Redesigning an antibody Fv against the bacterial ribonuclease P protein component

Target, the protein component of bacterial ribonuclease P: MYTFRKEERLCSRKHLDLLFKNGSSFLLYPFRVSYLFIDETADVQAQVVINVPKKRYKRAVDRNLLKRRIREAYRLNKQEKFYSQLPAGKGLLLFSIQFVGKEKYDFEFIQKKLIATFKRFQNLIQPNESHQ

Starting Fv, with heavy (H:) and light (L:) chains each numbered sequentially: VH: EVQLVQSGAEVKKPGASVKVSCKASGYTSDEIVMHWVRQAPGQGLEWIGGILPVTGLKFYRRKFQGRVTMTADTSTSTVYMELSSLRSEDTAVYYCARGDDDELLAFAYWGQGTLVTVSS VL: DVQVTQSPSSLSASVGDRVTITCRSSQSNRYVIRTNIVSWYLHKPGKAPQLLIYEASKRASGVPDRFSGSGSGTDFTLTISSLQPEDFATYYCQQHLGDLYTFGQGTKVEIK

Folding the sequences together gives this model.
């Protein structure tokens, strides 16, 4: 039911370069999100990378703890709160989640903020609805 | 409602520095980026950069990298923008601006502007 | 960096006219599908800019129905359906890509 397959992970150098050269971004504390739709056929709707920068979290155990909490929140919520609402025919979504929080927030806080981040993203990518 | 109040007008010589302040009041949040935008006489709006007050994370347009420094004092809800090595081209009105909770990528709130004049 | 070009740079119009302003970005990559991160601002001399439209088509709080935004890809428009006396101003589009914000050069709407 709640999976996180290798194909859902953003690790291609080509795709990372495309994302960071051409992508859009937004900040909803504690996350800084970068995203890009590319015109490619793939077995998955999106590829995600989760990053916790060394500059703020010097200890690997702290970075791994935060990554694990974010991955788990992603795994539990991606289908219902994210993938199900992605536009058809827009190609492959490249999605980067960078943790910029000043504290090691618990799972409940991280999950709540990640769900809010998905909702913000869906609002940004909705088709224009103004009558012309 | 959010109000952004900026420091007063400044006159500087080339090569000097200027530091402009922007104090937020009303419903404020240290978790929303504060942006800086300028308009030189006869020119359009130009985004300079922004700062996330809660962490001090900064975003600068490359043109200003090395000359601009943004800081925040969360205890007073005030952000600062310092521009060094001033030139006559830096004469402009400088605005602080930020988004709303629901409109983070658009600038819903603006300061009144601060005129900085660089005279040779 | 992305370049953002508005068209026209200025126009003359009368009260009641329909006004259309366009905003185009320089980004044209075959791999990239455009998204709706475009905002529109009104700016009058001596006043701070005012947000009109965000996310390409959503009106900011208190903005009259005569203002509308549309577009996709690299091309976006602001339409004023019936120009009012208070609408004579300079209009700016703004695009957000990466961590950067880029304003168009502006469109001055003047009374005929």

All structures and effects on binding described here are computed predictions, not measurements.

Trial 1. L:N29D/L:G98M is predicted to make the Fv stick to the target more tightly. In CDR-L3, L:Gly98 forms backbone hydrogen bonds with target Gly23 and Ser25. Methionine gives these up and settles against target Phe20, Gly23, Ser24 and Ser34, plausibly burying more nonpolar surface. L:Asp29 in CDR-L1, like the asparagine before it, only grazes the target. Neither replacement can be credited alone, and both enter the incumbent, the best design so far.

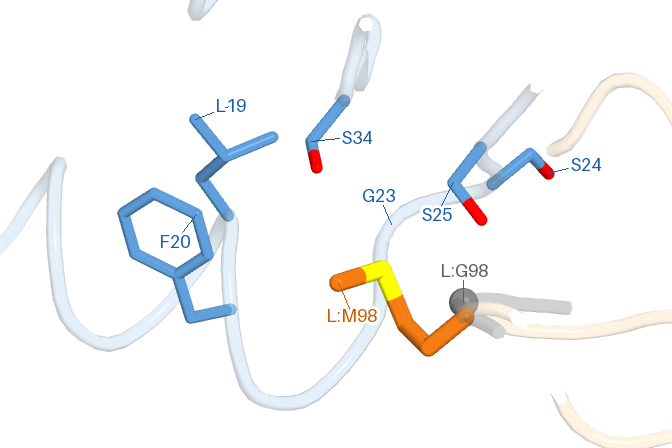
L:G98M near target Phe20, Gly23, Ser25 and Ser34, with the old side chain gray, the new one orange and target residues blue. Here and below, any dashes link polar atoms that lie close in one sampled model; a bond that most other predictions lack is treated as absent in the text.

Trial 2. H:T55D/L:I33M greatly weakens predicted binding. In CDR-H2, H:Thr55 lies against target Arg56 and Lys102, and its backbone hydrogen-bonds to the arginine. Aspartate trades these contacts for a salt bridge to the same arginine, which may not repay the cost of desolvating a charge. In CDR-L1, L:Met33 keeps the backbone bond to target Phe37 but loses isoleucine's contact with target Asp39. The incumbent stands.

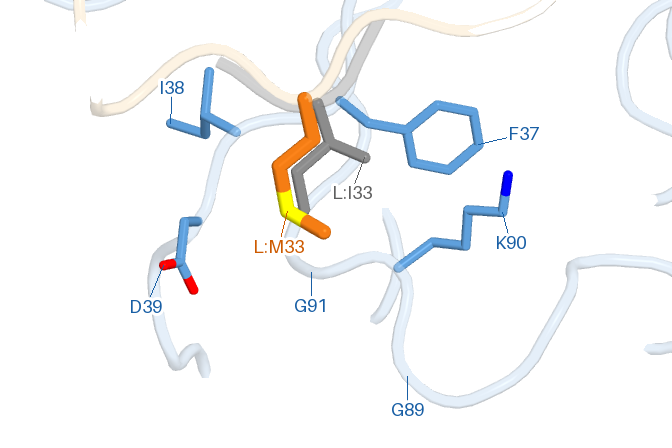
L:I33M beside target Phe37, Asp39 and Lys90.

Trial 3. L:T35L/L:H96A is expected to leave complex formation about the same. Leucine in CDR-L1 retains threonine's contact with target Phe37 and also reaches target Ile125. Alanine in CDR-L3 loses histidine's packing and hydrogen bond with target Ser25. Gain and loss may cancel, or both may be small. Neither replacement is kept.

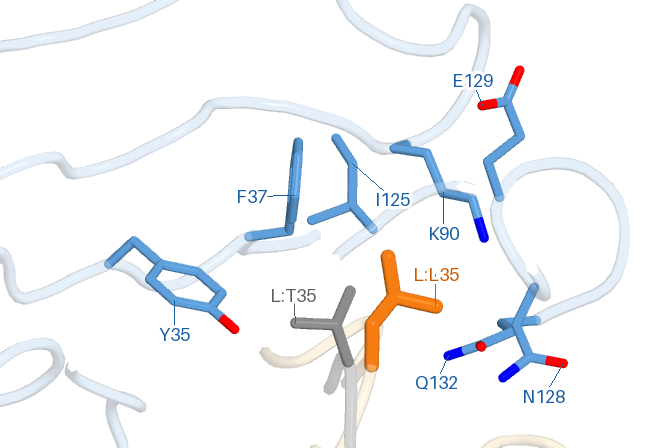
L:T35L near target Tyr35, Phe37 and Ile125.

Trial 4. With H:V54E/L:V32I, the modelled Fv holds the target far less tightly. In the incumbent, H:Val54 of CDR-H2 touches target Tyr29 and Lys102, while L:Val32 of CDR-L1 touches target Asn22 and Leu36. The variant cannot be placed reliably on the target, so its contacts are unknown. A buried charge or crowding by isoleucine could be responsible, and the pair is dropped.

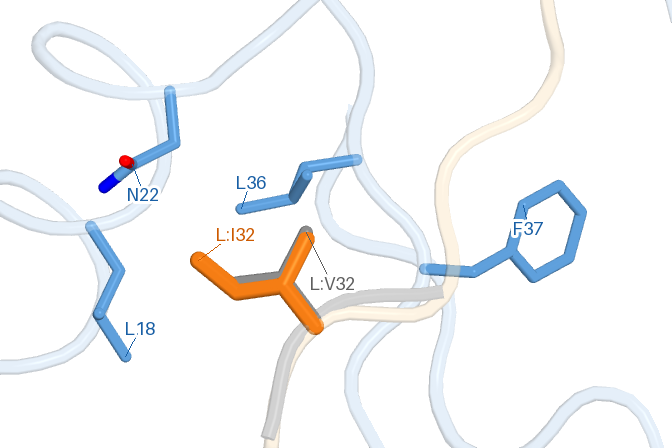
L:V32I with target Leu18, Asn22, Leu36 and Phe37.

Trial 5. H:L105P/L:H96R weakens computed binding. H:Leu105 in CDR-H3 spans target Phe26 and Leu124, whereas proline reaches only the leucine and also constrains the backbone. L:Arg96 preserves the hydrogen bond to the backbone of target Ser25 but lacks histidine's close fit there. Looser packing at either site may explain the result, and the incumbent stays.

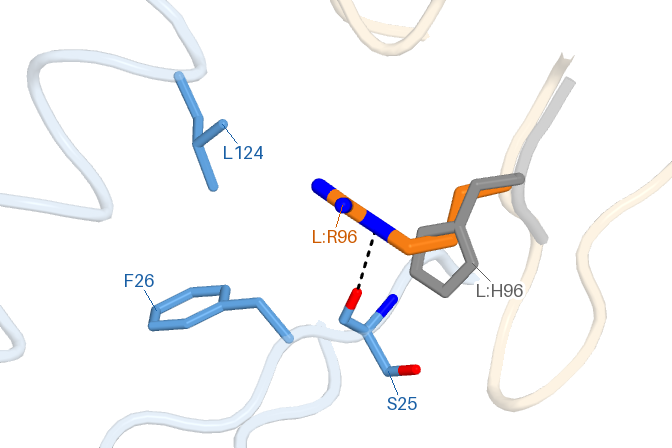
L:H96R near target Ser25, Phe26 and Leu124.

Trial 6. H:L52G/H:L57V is predicted to strongly disfavor complex formation. In CDR-H2, H:Leu52 rests against target Leu27, and H:Leu57 brushes target Leu27 and Val100. No dependable arrangement emerges for the variant. Trimming both side chains may strip cover from this hydrophobic patch, and glycine may loosen the loop. Both leucines remain.

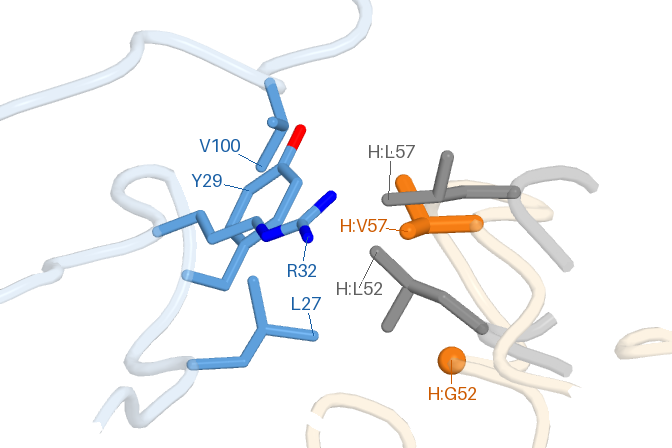
H:L52G/H:L57V with target Leu27, Tyr29, Arg32 and Val100.

Trial 7. L:Q27K/L:M98Y is expected to make the Fv stick less tightly. Neither glutamine nor lysine at this CDR-L1 position steadily engages the target. L:Tyr98 still meets target Phe20 and Gly23 but loses Ser24 and Ser34, perhaps because a rigid ring follows the surface less readily than methionine does. The incumbent is unchanged.

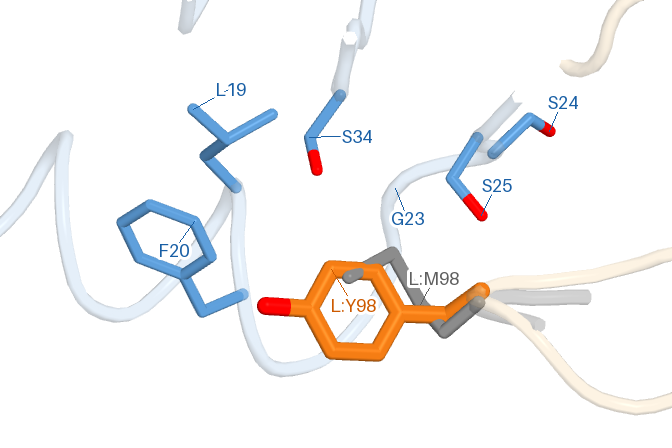
L:M98Y near target Phe20, Gly23, Ser24 and Ser34.

Trial 8. H:L105A/L:M98V has essentially no effect on predicted binding. H:Ala105 loses target Phe26 and only skims Leu124. L:Val98 covers less of the target than methionine but makes a backbone hydrogen bond with its Gly23, while H:Phe59 gains contact with target Arg32. These gains may offset the lost packing. The pair is not adopted.

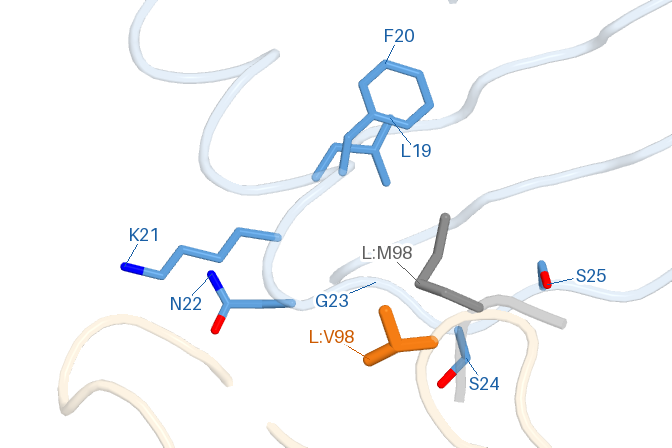
L:M98V near target Phe20, Gly23 and Ser25.

Trial 9. H:E31F/L:M98T strongly disfavors complex formation in the model. In CDR-H1, phenylalanine touches target Tyr29 just as glutamate does, but removes a negative charge near target lysines. L:Thr98 makes only glancing contacts with target Phe20 and Gly23 through Ser25, offering neither methionine's packing nor valine's backbone bond. Either change could be costly, and both are discarded.

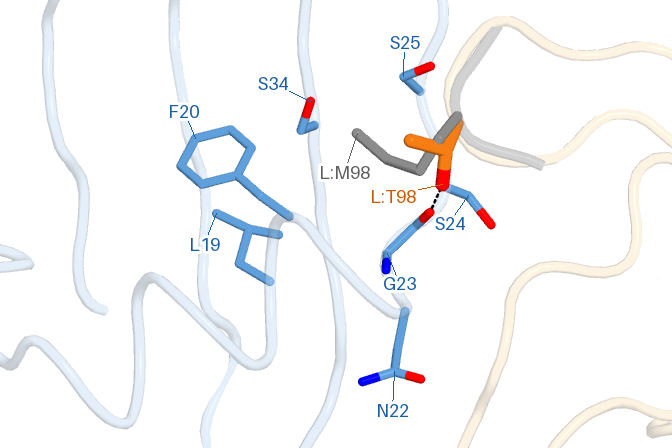
L:M98T near target Phe20, Gly23, Ser24 and Ser25.

Trial 10. H:T55W/H:L57G loosens the Fv's predicted grip on the target. Tryptophan keeps the backbone bond to target Arg56, leaves Lys102, reaches Tyr29 and Val100, and hydrogen-bonds to the Val100 backbone. Glycine removes the light contacts of H:Leu57 with target Leu27 and Val100. The richer contacts do not explain the decline, although altered CDR-H2 flexibility might. The incumbent is retained.

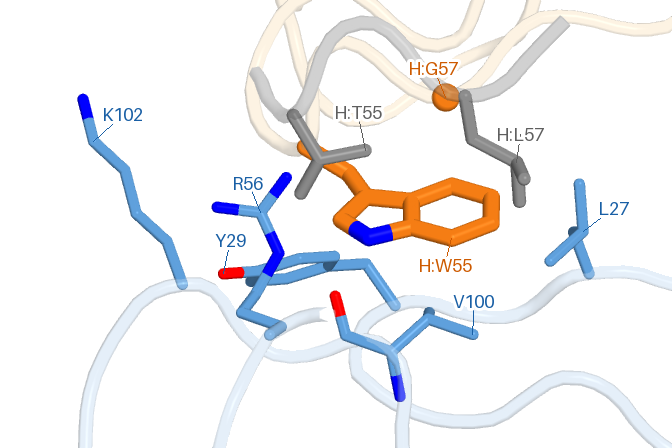
H:T55W/H:L57G among target Leu27, Tyr29, Arg56 and Val100.

Trial 11. L:L97Q/L:D99M improves predicted binding. In CDR-L3, L:Leu97 only skirts the target, whereas glutamine hydrogen-bonds to the backbone of target Lys21 and Asn22. L:Met99 gives up aspartate's salt bridge to target Arg32 and side-chain bond to Ser25, keeps the backbone bond, and lies along target Ser25, Phe26 and Leu27. A flexible nonpolar side chain plausibly suits this partly hydrophobic strand. Both replacements join the incumbent.

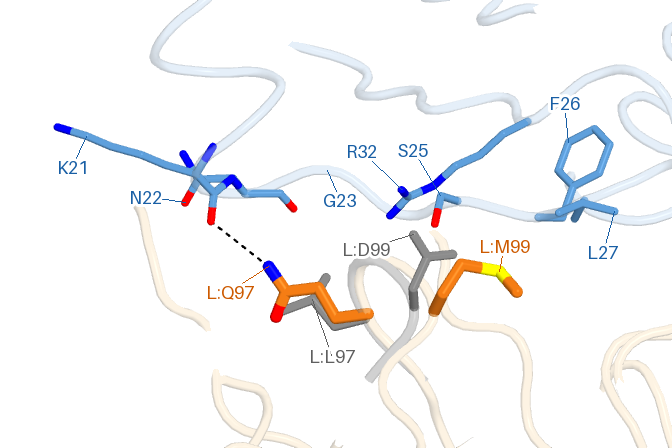
L:L97Q/L:D99M along target Lys21, Asn22, Ser25, Phe26, Leu27 and Arg32.

Trial 12. H:E31I/H:V54Q is expected to strongly disfavor complex formation. H:Ile31 still touches target Tyr29, but H:Gln54 loses valine's contact with that ring and only grazes target Lys102. As in trial 9, the charge of H:Glu31 is removed, and as in trial 4, H:Val54 gives way to a longer, polar residue. Either may matter, and neither replacement is kept.

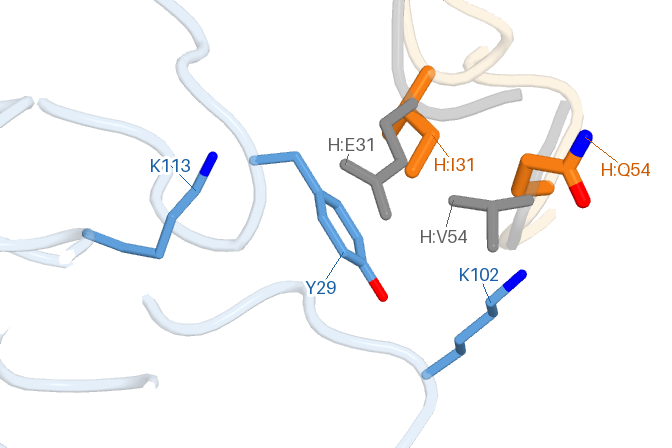
H:E31I/H:V54Q near target Tyr29, Lys102 and Lys113.

Trial 13. H:T55Q/L:E55S is computed to make the Fv stick far less tightly. Glutamine loses threonine's backbone bond to target Arg56 and sits only loosely by Arg56, Val100 and Lys102. In CDR-L2, serine retains little of glutamate's contact with target Leu124 and removes a charge near target Arg120. The backbone bond from H:Asp102 to that arginine also disappears, suggesting that both regions slacken. The incumbent stands.

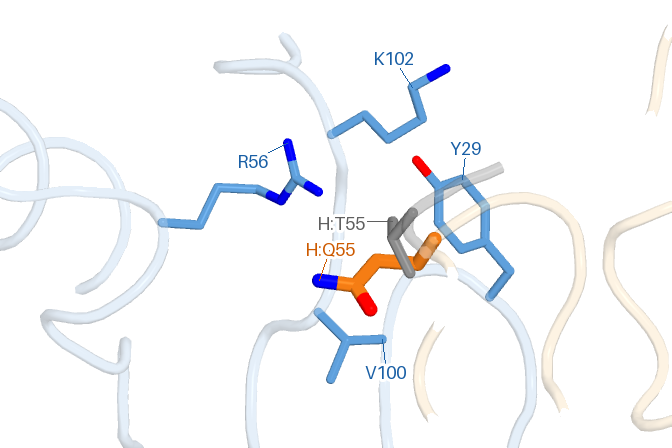
H:T55Q near target Arg56, Val100 and Lys102.

Trial 14. H:E103R/L:S28T improves modelled binding. H:Arg103 in CDR-H3, like the glutamate it replaces, only brushes target Arg120, and neither serine nor threonine at the CDR-L1 site makes a lasting contact. The neighboring H:Leu104 gains contact with target Leu28, hinting at a loop adjustment, but the direct contacts do not explain the improvement. Both replacements are carried forward.

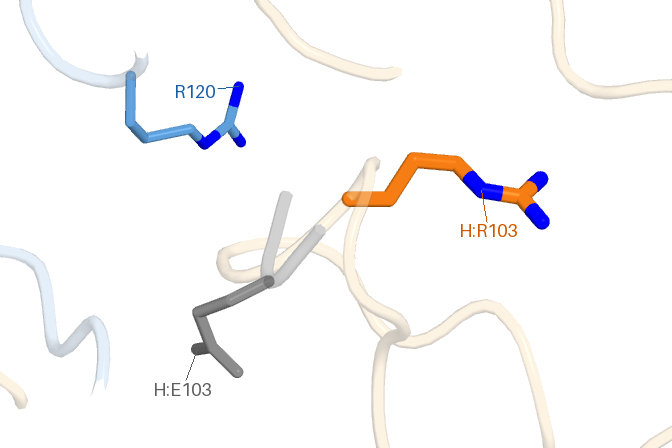
H:E103R near target Arg120, with the previous Fv superimposed on the new pose.

Trial 15. L:Q97L/L:M98G, which restores two starting residues, is predicted to leave complex formation roughly unaffected. Leucine keeps contact with target Asn22 but loses the hydrogen bond to Lys21. Glycine exchanges methionine's packing against target Phe20, Gly23 and Ser34 for backbone bonds with Gly23 and Ser25. The gains in trials 1 and 11 may therefore owe something to L:N29D and L:D99M, though neither is tested alone. The incumbent remains.

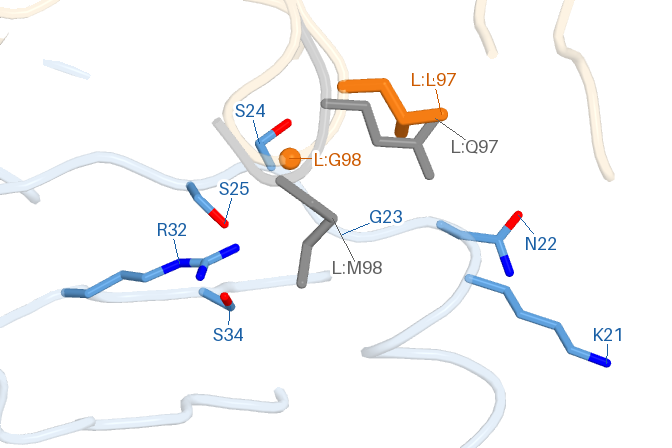
L:Q97L/L:M98G beside target Lys21, Asn22, Gly23, Ser25 and Ser34.

The best design overall is that of trial 14, which carries H:E103R/L:S28T/L:N29D/L:L97Q/L:G98M/L:D99M. It is predicted to bind far better than the starting Fv, and its interface is modelled with confidence.

Final Fv: VH: EVQLVQSGAEVKKPGASVKVSCKASGYTSDEIVMHWVRQAPGQGLEWIGGILPVTGLKFYRRKFQGRVTMTADTSTSTVYMELSSLRSEDTAVYYCARGDDDRLLAFAYWGQGTLVTVSS VL: DVQVTQSPSSLSASVGDRVTITCRSSQTDRYVIRTNIVSWYLHKPGKAPQLLIYEASKRASGVPDRFSGSGSGTDFTLTISSLQPEDFATYYCQQHQMMLYTFGQGTKVEIK

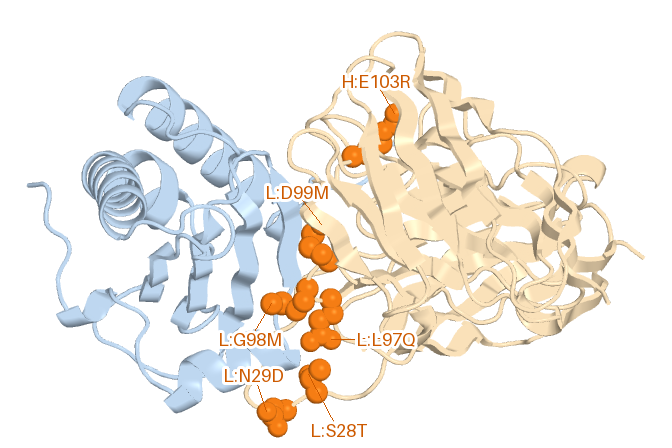
The final complex, with the target pale blue, the Fv pale orange and side chains that differ from the start as orange spheres.

Because every trial pairs two replacements, preferences at single positions are inferences. Around target Leu27, Tyr29, Arg56 and Val100, the predictions favor nonpolar H:Leu52, H:Val54 and H:Leu57, compact H:Thr55 and acidic H:Glu31. They also favor keeping L:Val32 and L:Ile33 along the target strand at Leu36 and Phe37, and acidic L:Glu55 near target Arg120.

In CDR-L3, the favored design places nonpolar L:Met99 over target Ser25 to Leu27. The preceding two positions can be glutamine and methionine or leucine and glycine, apparently trading packing against hydrogen bonds. H:Arg103, L:Thr28 and L:Asp29 accompany predicted gains without a clear structural reason.

The predictions argue against shrinking the CDR-H2 leucines, making H:Val54 polar, enlarging or charging H:Thr55, and making H:Glu31 hydrophobic. Tyrosine or threonine in place of L:Met98 and proline in place of H:Leu105 also occur only in designs predicted to bind more weakly.